Fitting a small helical binder to a DUF4253 protein

An acidic protein surface poses a chemical problem. Its carboxylates are already well served by water, so a binder must offer them good partners while also covering the nonpolar patches nearby. This site on a bacterial DUF4253 domain-containing protein has both features, and the binder is a 63-residue minibinder that meets it with two helices.

Target: MSARQELLDLLERLDTRDPGHLPVVPLAAYFEGNDFEECIAPNQWGFGRPPIAELYARLAAIAEKPEVEGVYVGLHQDWGSALEDDSEWPAAENVHVLTSADVETVEGWLQGLECDGVGEGWPYGEHVDAPIPSEGHRVLTVFWD

Starting binder: MSPEERAALEKALPYFRKAAAKKKARVLKYFEENGIPPDSPEGRGMLAMMYERLAQFFGVPLN

All structures and outcomes here are computed, not measured. Each step changes the binder and is compared with the best design so far.

Binder R26, on the first helix, forms salt bridges with target E114 and D116 and a hydrogen bond to the E114 backbone. Does R26K gain or lose affinity? Prediction: it gains affinity, and the change is kept. Lysine retains the salt bridges but not the hydrogen bond, so the contacts alone do not explain the gain.

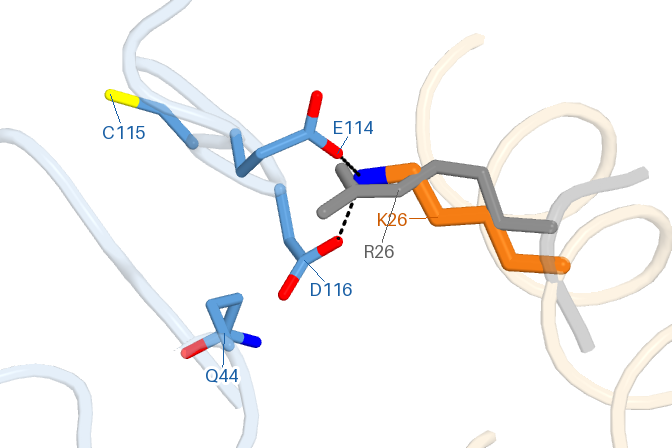
R26K beside target E114, C115 and D116, with the old side chain gray, the new one orange and target residues blue. Throughout, dashed lines are the polar contacts of just the one model drawn; the text follows the consensus of the predictions, so the two can differ.

On the second helix, binder L54 rests against target F143, and binder F58 against target V118 and G119. If we make L54A/F58I, do we lose affinity? Prediction: yes, it falls sharply. No reliable bound structure emerges. Both side chains shrink, which probably leaves the nonpolar surface poorly covered.

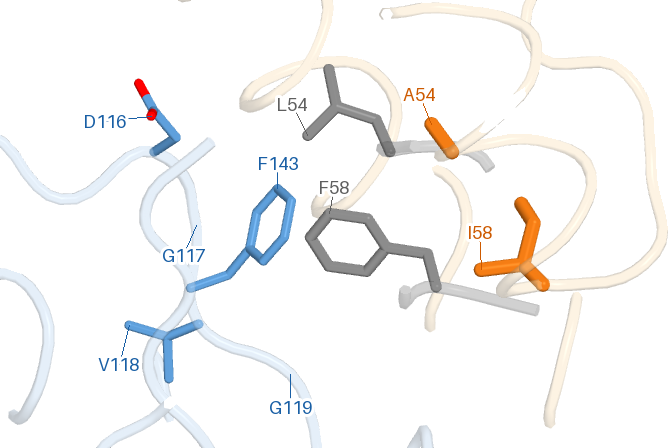
L54A/F58I laid onto the earlier pose, near target V118, G119 and F143.

Binder Y15 lies against target V103, and L54 against target F143. Is the binder worse after Y15H/L54M? Prediction: no, it binds better, and both changes carry forward. H15 still meets V103, while the flexible M54 reaches target D116 as well as F143. Elsewhere, binder K18 gains a salt bridge with target E104 and binder R53 loses one with target E93. Neither change can be credited alone.

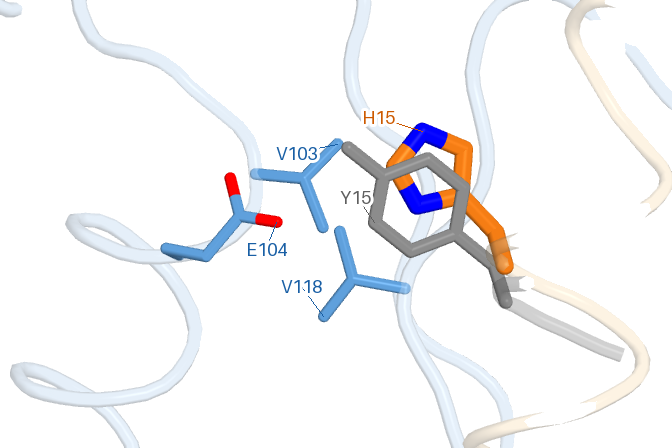
Y15H near target V103, E104 and V118.

Binder F57 nestles among target G119, P123, Y124, T141 and F143. What is the likely effect of F57W? Prediction: a loss in binding. Tryptophan hydrogen-bonds to Y124 and lies against target F143, W144 and D145, while binder K26 loses a bond it had been making to the target C115 backbone. The larger ring seems not to fit where phenylalanine sits.

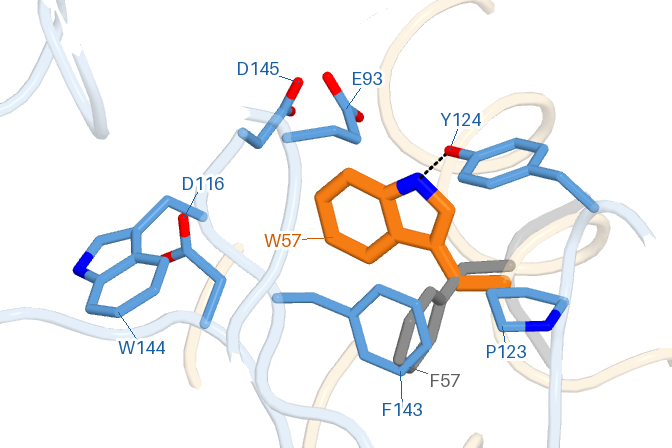
F57W among target Y124, F143, W144 and D145.

Could F57T, at that same spot, cost the binder some of its grip? Prediction: yes, the grip loosens greatly. The model finds no convincing complex. Threonine is short and partly polar, and probably cannot fill the ring's space.

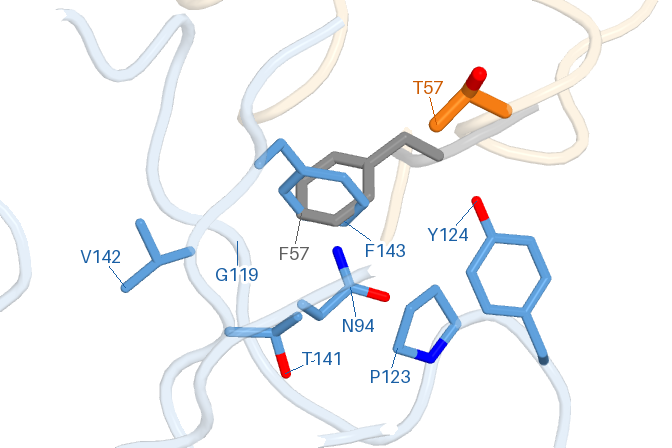
F57T near target P123, Y124, T141 and F143.

Binder K26 pairs with target E114 and D116 and bonds to the target C115 backbone. Does K26Q gain or lose affinity? Prediction: it loses affinity. Neutral glutamine only grazes D116, suggesting that this acidic spot needs a positive charge.

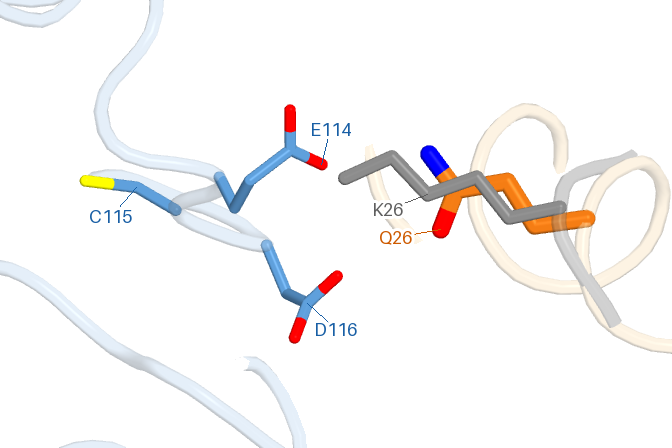
K26Q beside target E114, C115 and D116.

Binder K18 forms salt bridges with E104 and E107 on a target helix. If we make K18R, do we lose affinity? Prediction: no, we gain it, and R18 stays. Arginine keeps the salt bridges and also lies against E104, although binder Q56 loses touch with target Y124. The broad guanidinium group may suit these glutamates better.

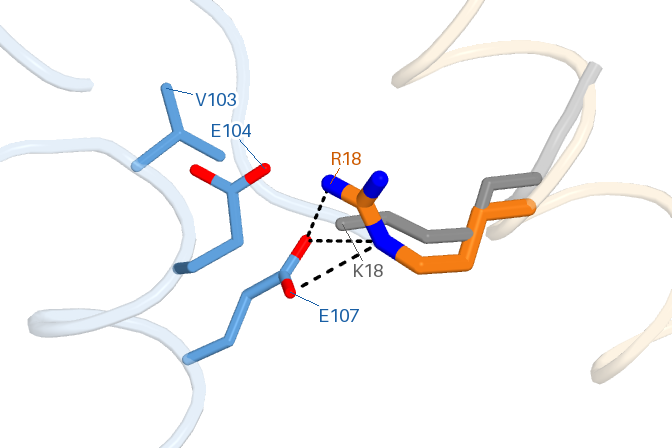
K18R near target V103, E104 and E107.

Binder H15 touches target V103, while binder K23 lies against target D116 and D145 and pairs its charge with D116. Is the binder worse after H15I/K23Q? Prediction: yes, it binds far worse. It docks differently, with I15 on target F143 and D145, and Q23 on target Y124. Losing the ring, the charge or both may unseat the original arrangement.

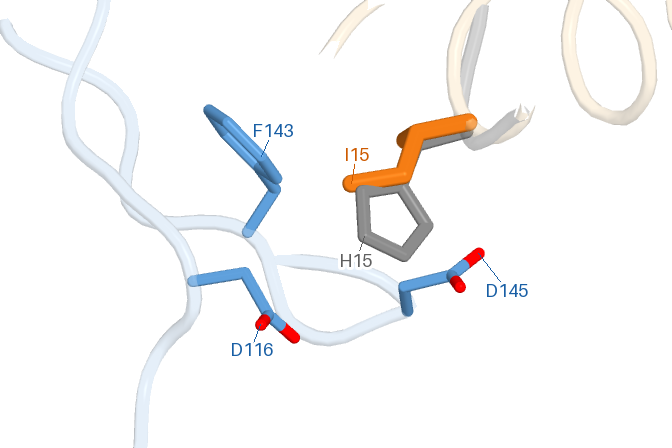
H15I near target D116, F143 and D145, with the old binder laid onto the new pose.

Binder A19 just brushes target D116 and G117, and F57 fills its niche by target Y124 and F143. What is the likely effect of A19T/F57I? Prediction: a large loss in binding. No dependable pose is found. Removing the ring could be enough, as with F57T, but threonine at 19 may contribute.

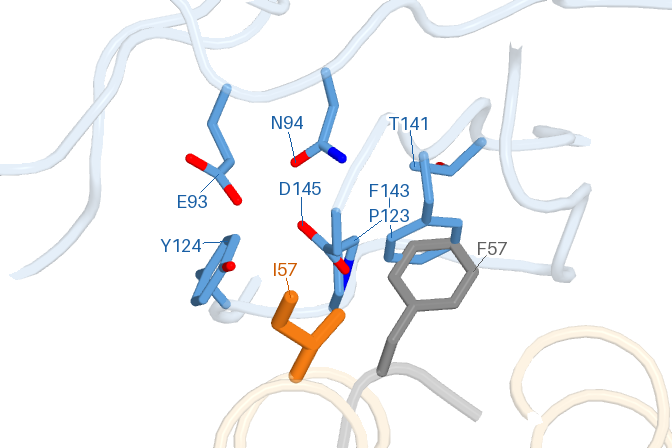
F57I near target P123, Y124, T141 and F143.

Could A19I alone, at that light contact with target D116 and G117, cost some grip? Prediction: yes, a great deal. The binder has no trustworthy placement. A light contact need not mean spare room, and branched isoleucine probably crowds the target strand.

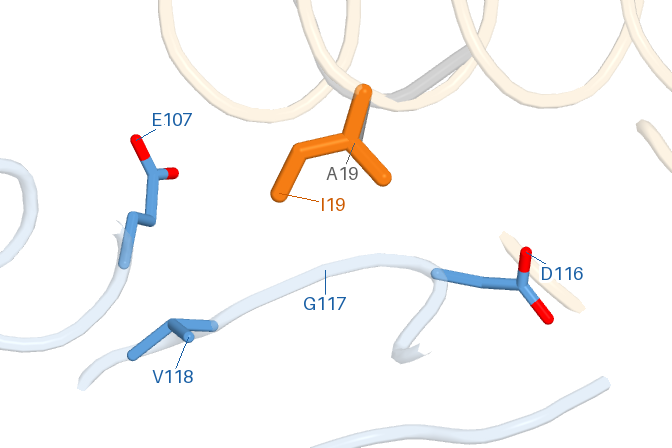
A19I laid onto the earlier pose, near target D116, G117 and V118.

Near A19 and its glancing contact is binder K22, which has no steady target partner. Does A19G/K22G gain or lose affinity? Prediction: it gains affinity, and both glycines are kept. G19 skims target D116, and G22 has no steady contact either. Glycine usually destabilizes a helix, but less bulk may allow a closer approach here. The contacts do not confirm this or separate the changes.

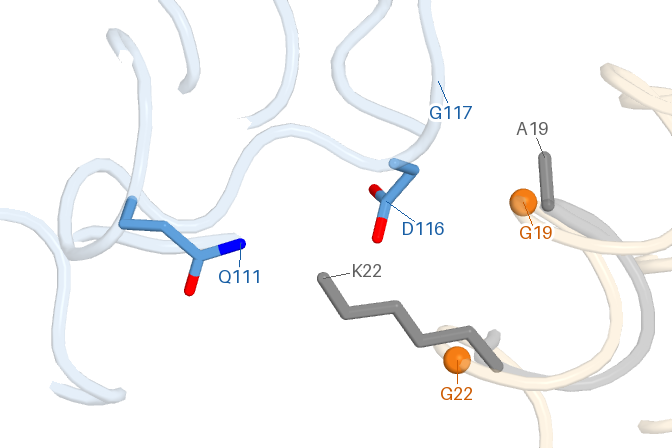
A19G/K22G near target Q111, D116 and G117.

Binder H15 still sits on target V103, and K23 still pairs with target D116. If we make H15Y/K23L, do we lose affinity? Prediction: yes, heavily. No credible complex forms. Tyrosine was accommodated at 15 in earlier designs, so suspicion falls on putting an uncharged leucine beside aspartates, though that change is not isolated.

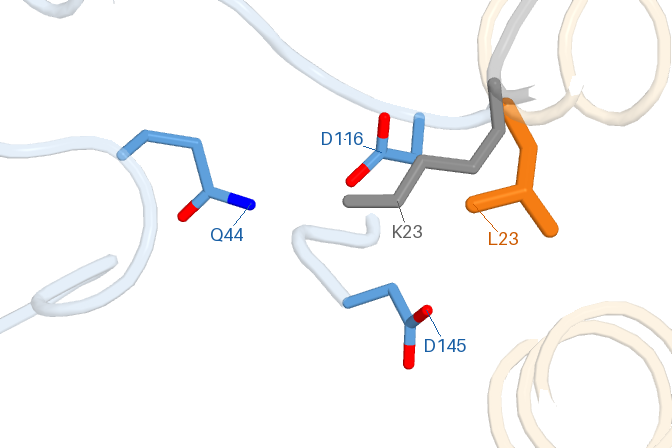
K23L laid onto the earlier pose, near target D116 and D145.

Binder R53 forms a salt bridge with target D145, and F58 covers target G117, V118 and G119. Is the binder worse after R53M/F58Y? Prediction: yes, it binds much worse. Its position becomes uncertain. Methionine removes a charge and tyrosine adds a hydroxyl to a closely packed ring, and either could be responsible.

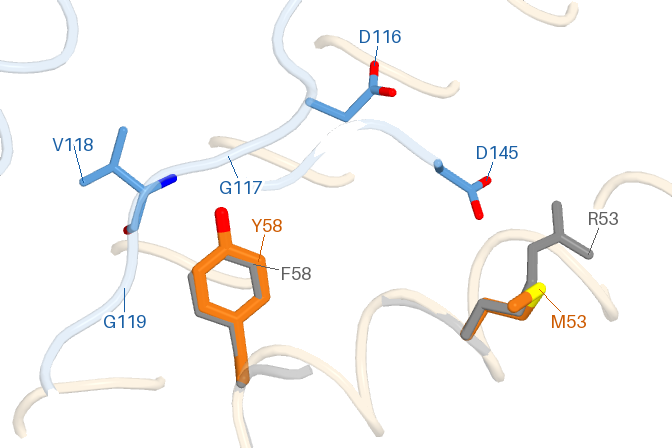
R53M/F58Y laid onto the earlier pose, near target G117, V118, G119 and D145.

Binder R18 lies against target E104 and pairs with it and with target E107. What is the likely effect of R18K? Prediction: a loss in binding. Lysine keeps the salt bridges but gives up the packing against E104, supporting the idea that arginine's shape matters alongside its charge.

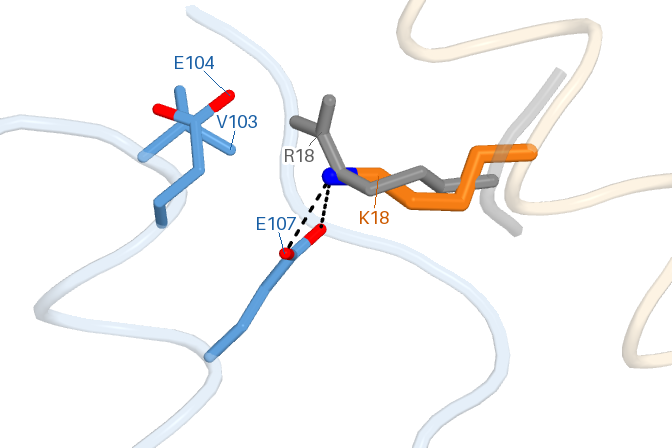
R18K near target V103, E104 and E107.

Binder K26 now bonds to the backbone of target E114 and C115, besides pairing with target E114 and D116. Could K26R cost some grip? Prediction: yes, the grip loosens. Arginine keeps the salt bridges and the C115 bond but lacks the E114 backbone bond. That is an incomplete explanation, since arginine had that bond at the start and still trailed lysine. Lysine's compact tip may simply fit better.

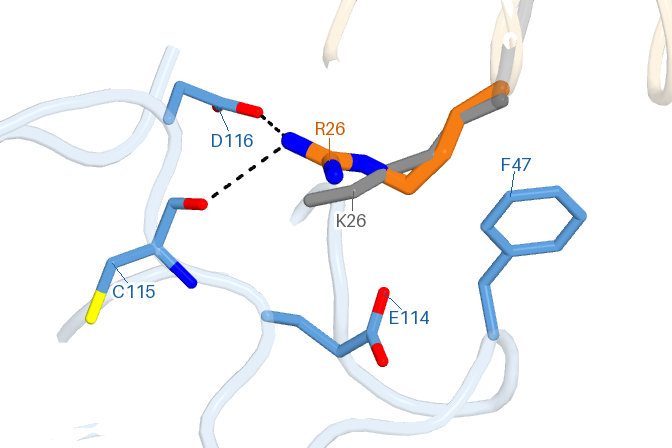
K26R beside target E114, C115 and D116.

Binder K11 pairs with target E120, close to the like charge of target R138, while F58 covers target G117 through G119. Does K11Y/F58L gain or lose affinity? Prediction: it loses a great deal. The model cannot place the binder confidently. Any relief from repulsion is presumably outweighed by losing the salt bridge, the flat ring or both.

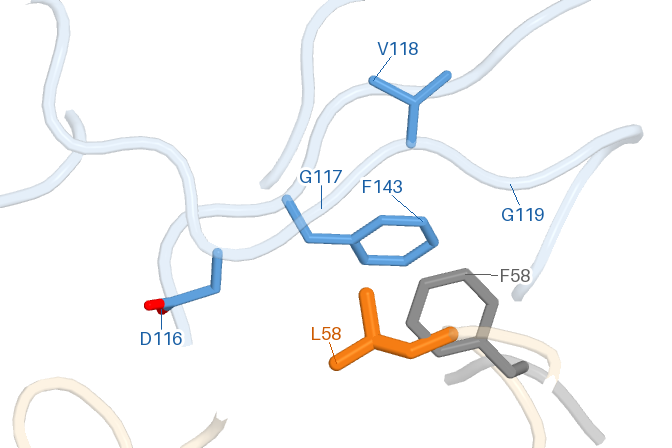
F58L near target G117, V118, G119 and F143.

Binder R53 remains paired with target D145, and F58 remains on the target strand around V118. If we make R53L/F58Y, do we lose affinity? Prediction: yes, steeply. There is no well-defined pose. Leucine cannot answer the aspartate's charge, but this variant shares F58Y with the methionine version, so the cause stays unresolved.

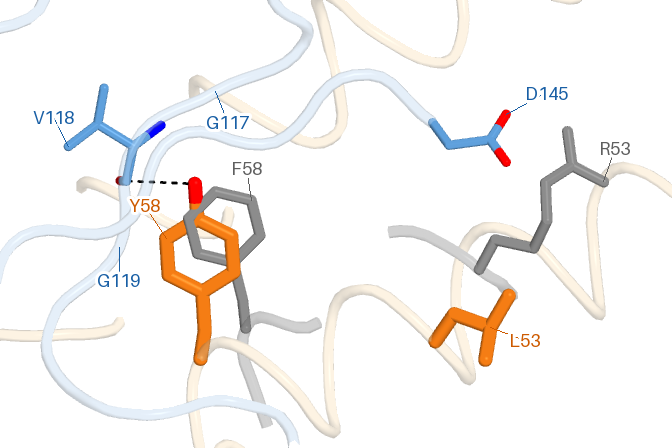
R53L/F58Y near target G117, V118, G119 and D145.

Binder M50 makes only faint contact with target D145. Is the binder worse after M50F? Prediction: yes, it binds far worse. No reliable docking results. A rigid ring may clash where methionine can bend away, though the faint contact offers little evidence.

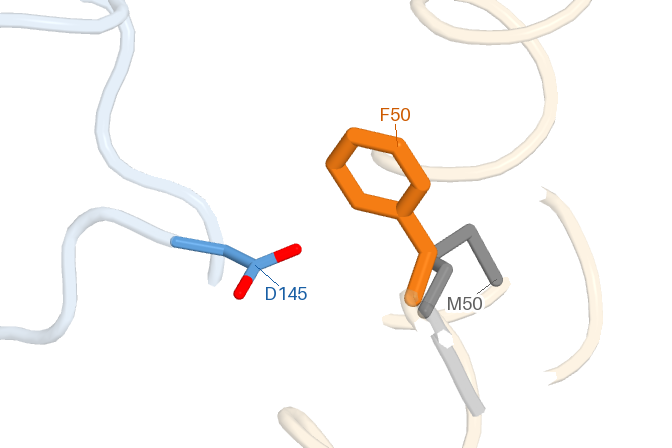
M50F laid onto the earlier pose, near target D145.

The best design overall carries Y15H/K18R/A19G/K22G/R26K/L54M. It is predicted to bind far better than the starting binder, with a confidently modelled interface.

Final binder: MSPEERAALEKALPHFRRGAAGKKAKVLKYFEENGIPPDSPEGRGMLAMMYERMAQFFGVPLN

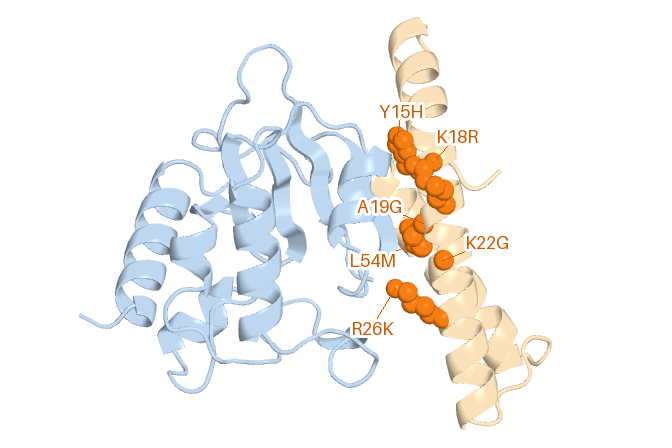
The final complex, with the target pale blue, the binder pale orange and side chains that differ from the start as orange spheres.

For this target, the predictions favor positive charges matched to individual acidic spots. Binder position 18 prefers arginine against target E104 and E107, whereas position 26 prefers lysine against target E114 and D116. Binder K11, K23 and R53 pair with target E120, D116 and D145 respectively, and look worth keeping, although each was replaced only alongside another change.

On the nonpolar surface, the predictions favor phenylalanine at binder position 57, by target P123, Y124 and F143, and probably at 58, over target G117 through G119. Binder H15 on target V103 and M54 on target F143 are favored as a pair, as are the glycines at 19 and 22. They argue against removing the charges, resizing the ring at 57, or placing a branched side chain at 19 or an aromatic ring at 50, even though those positions hardly touch the target.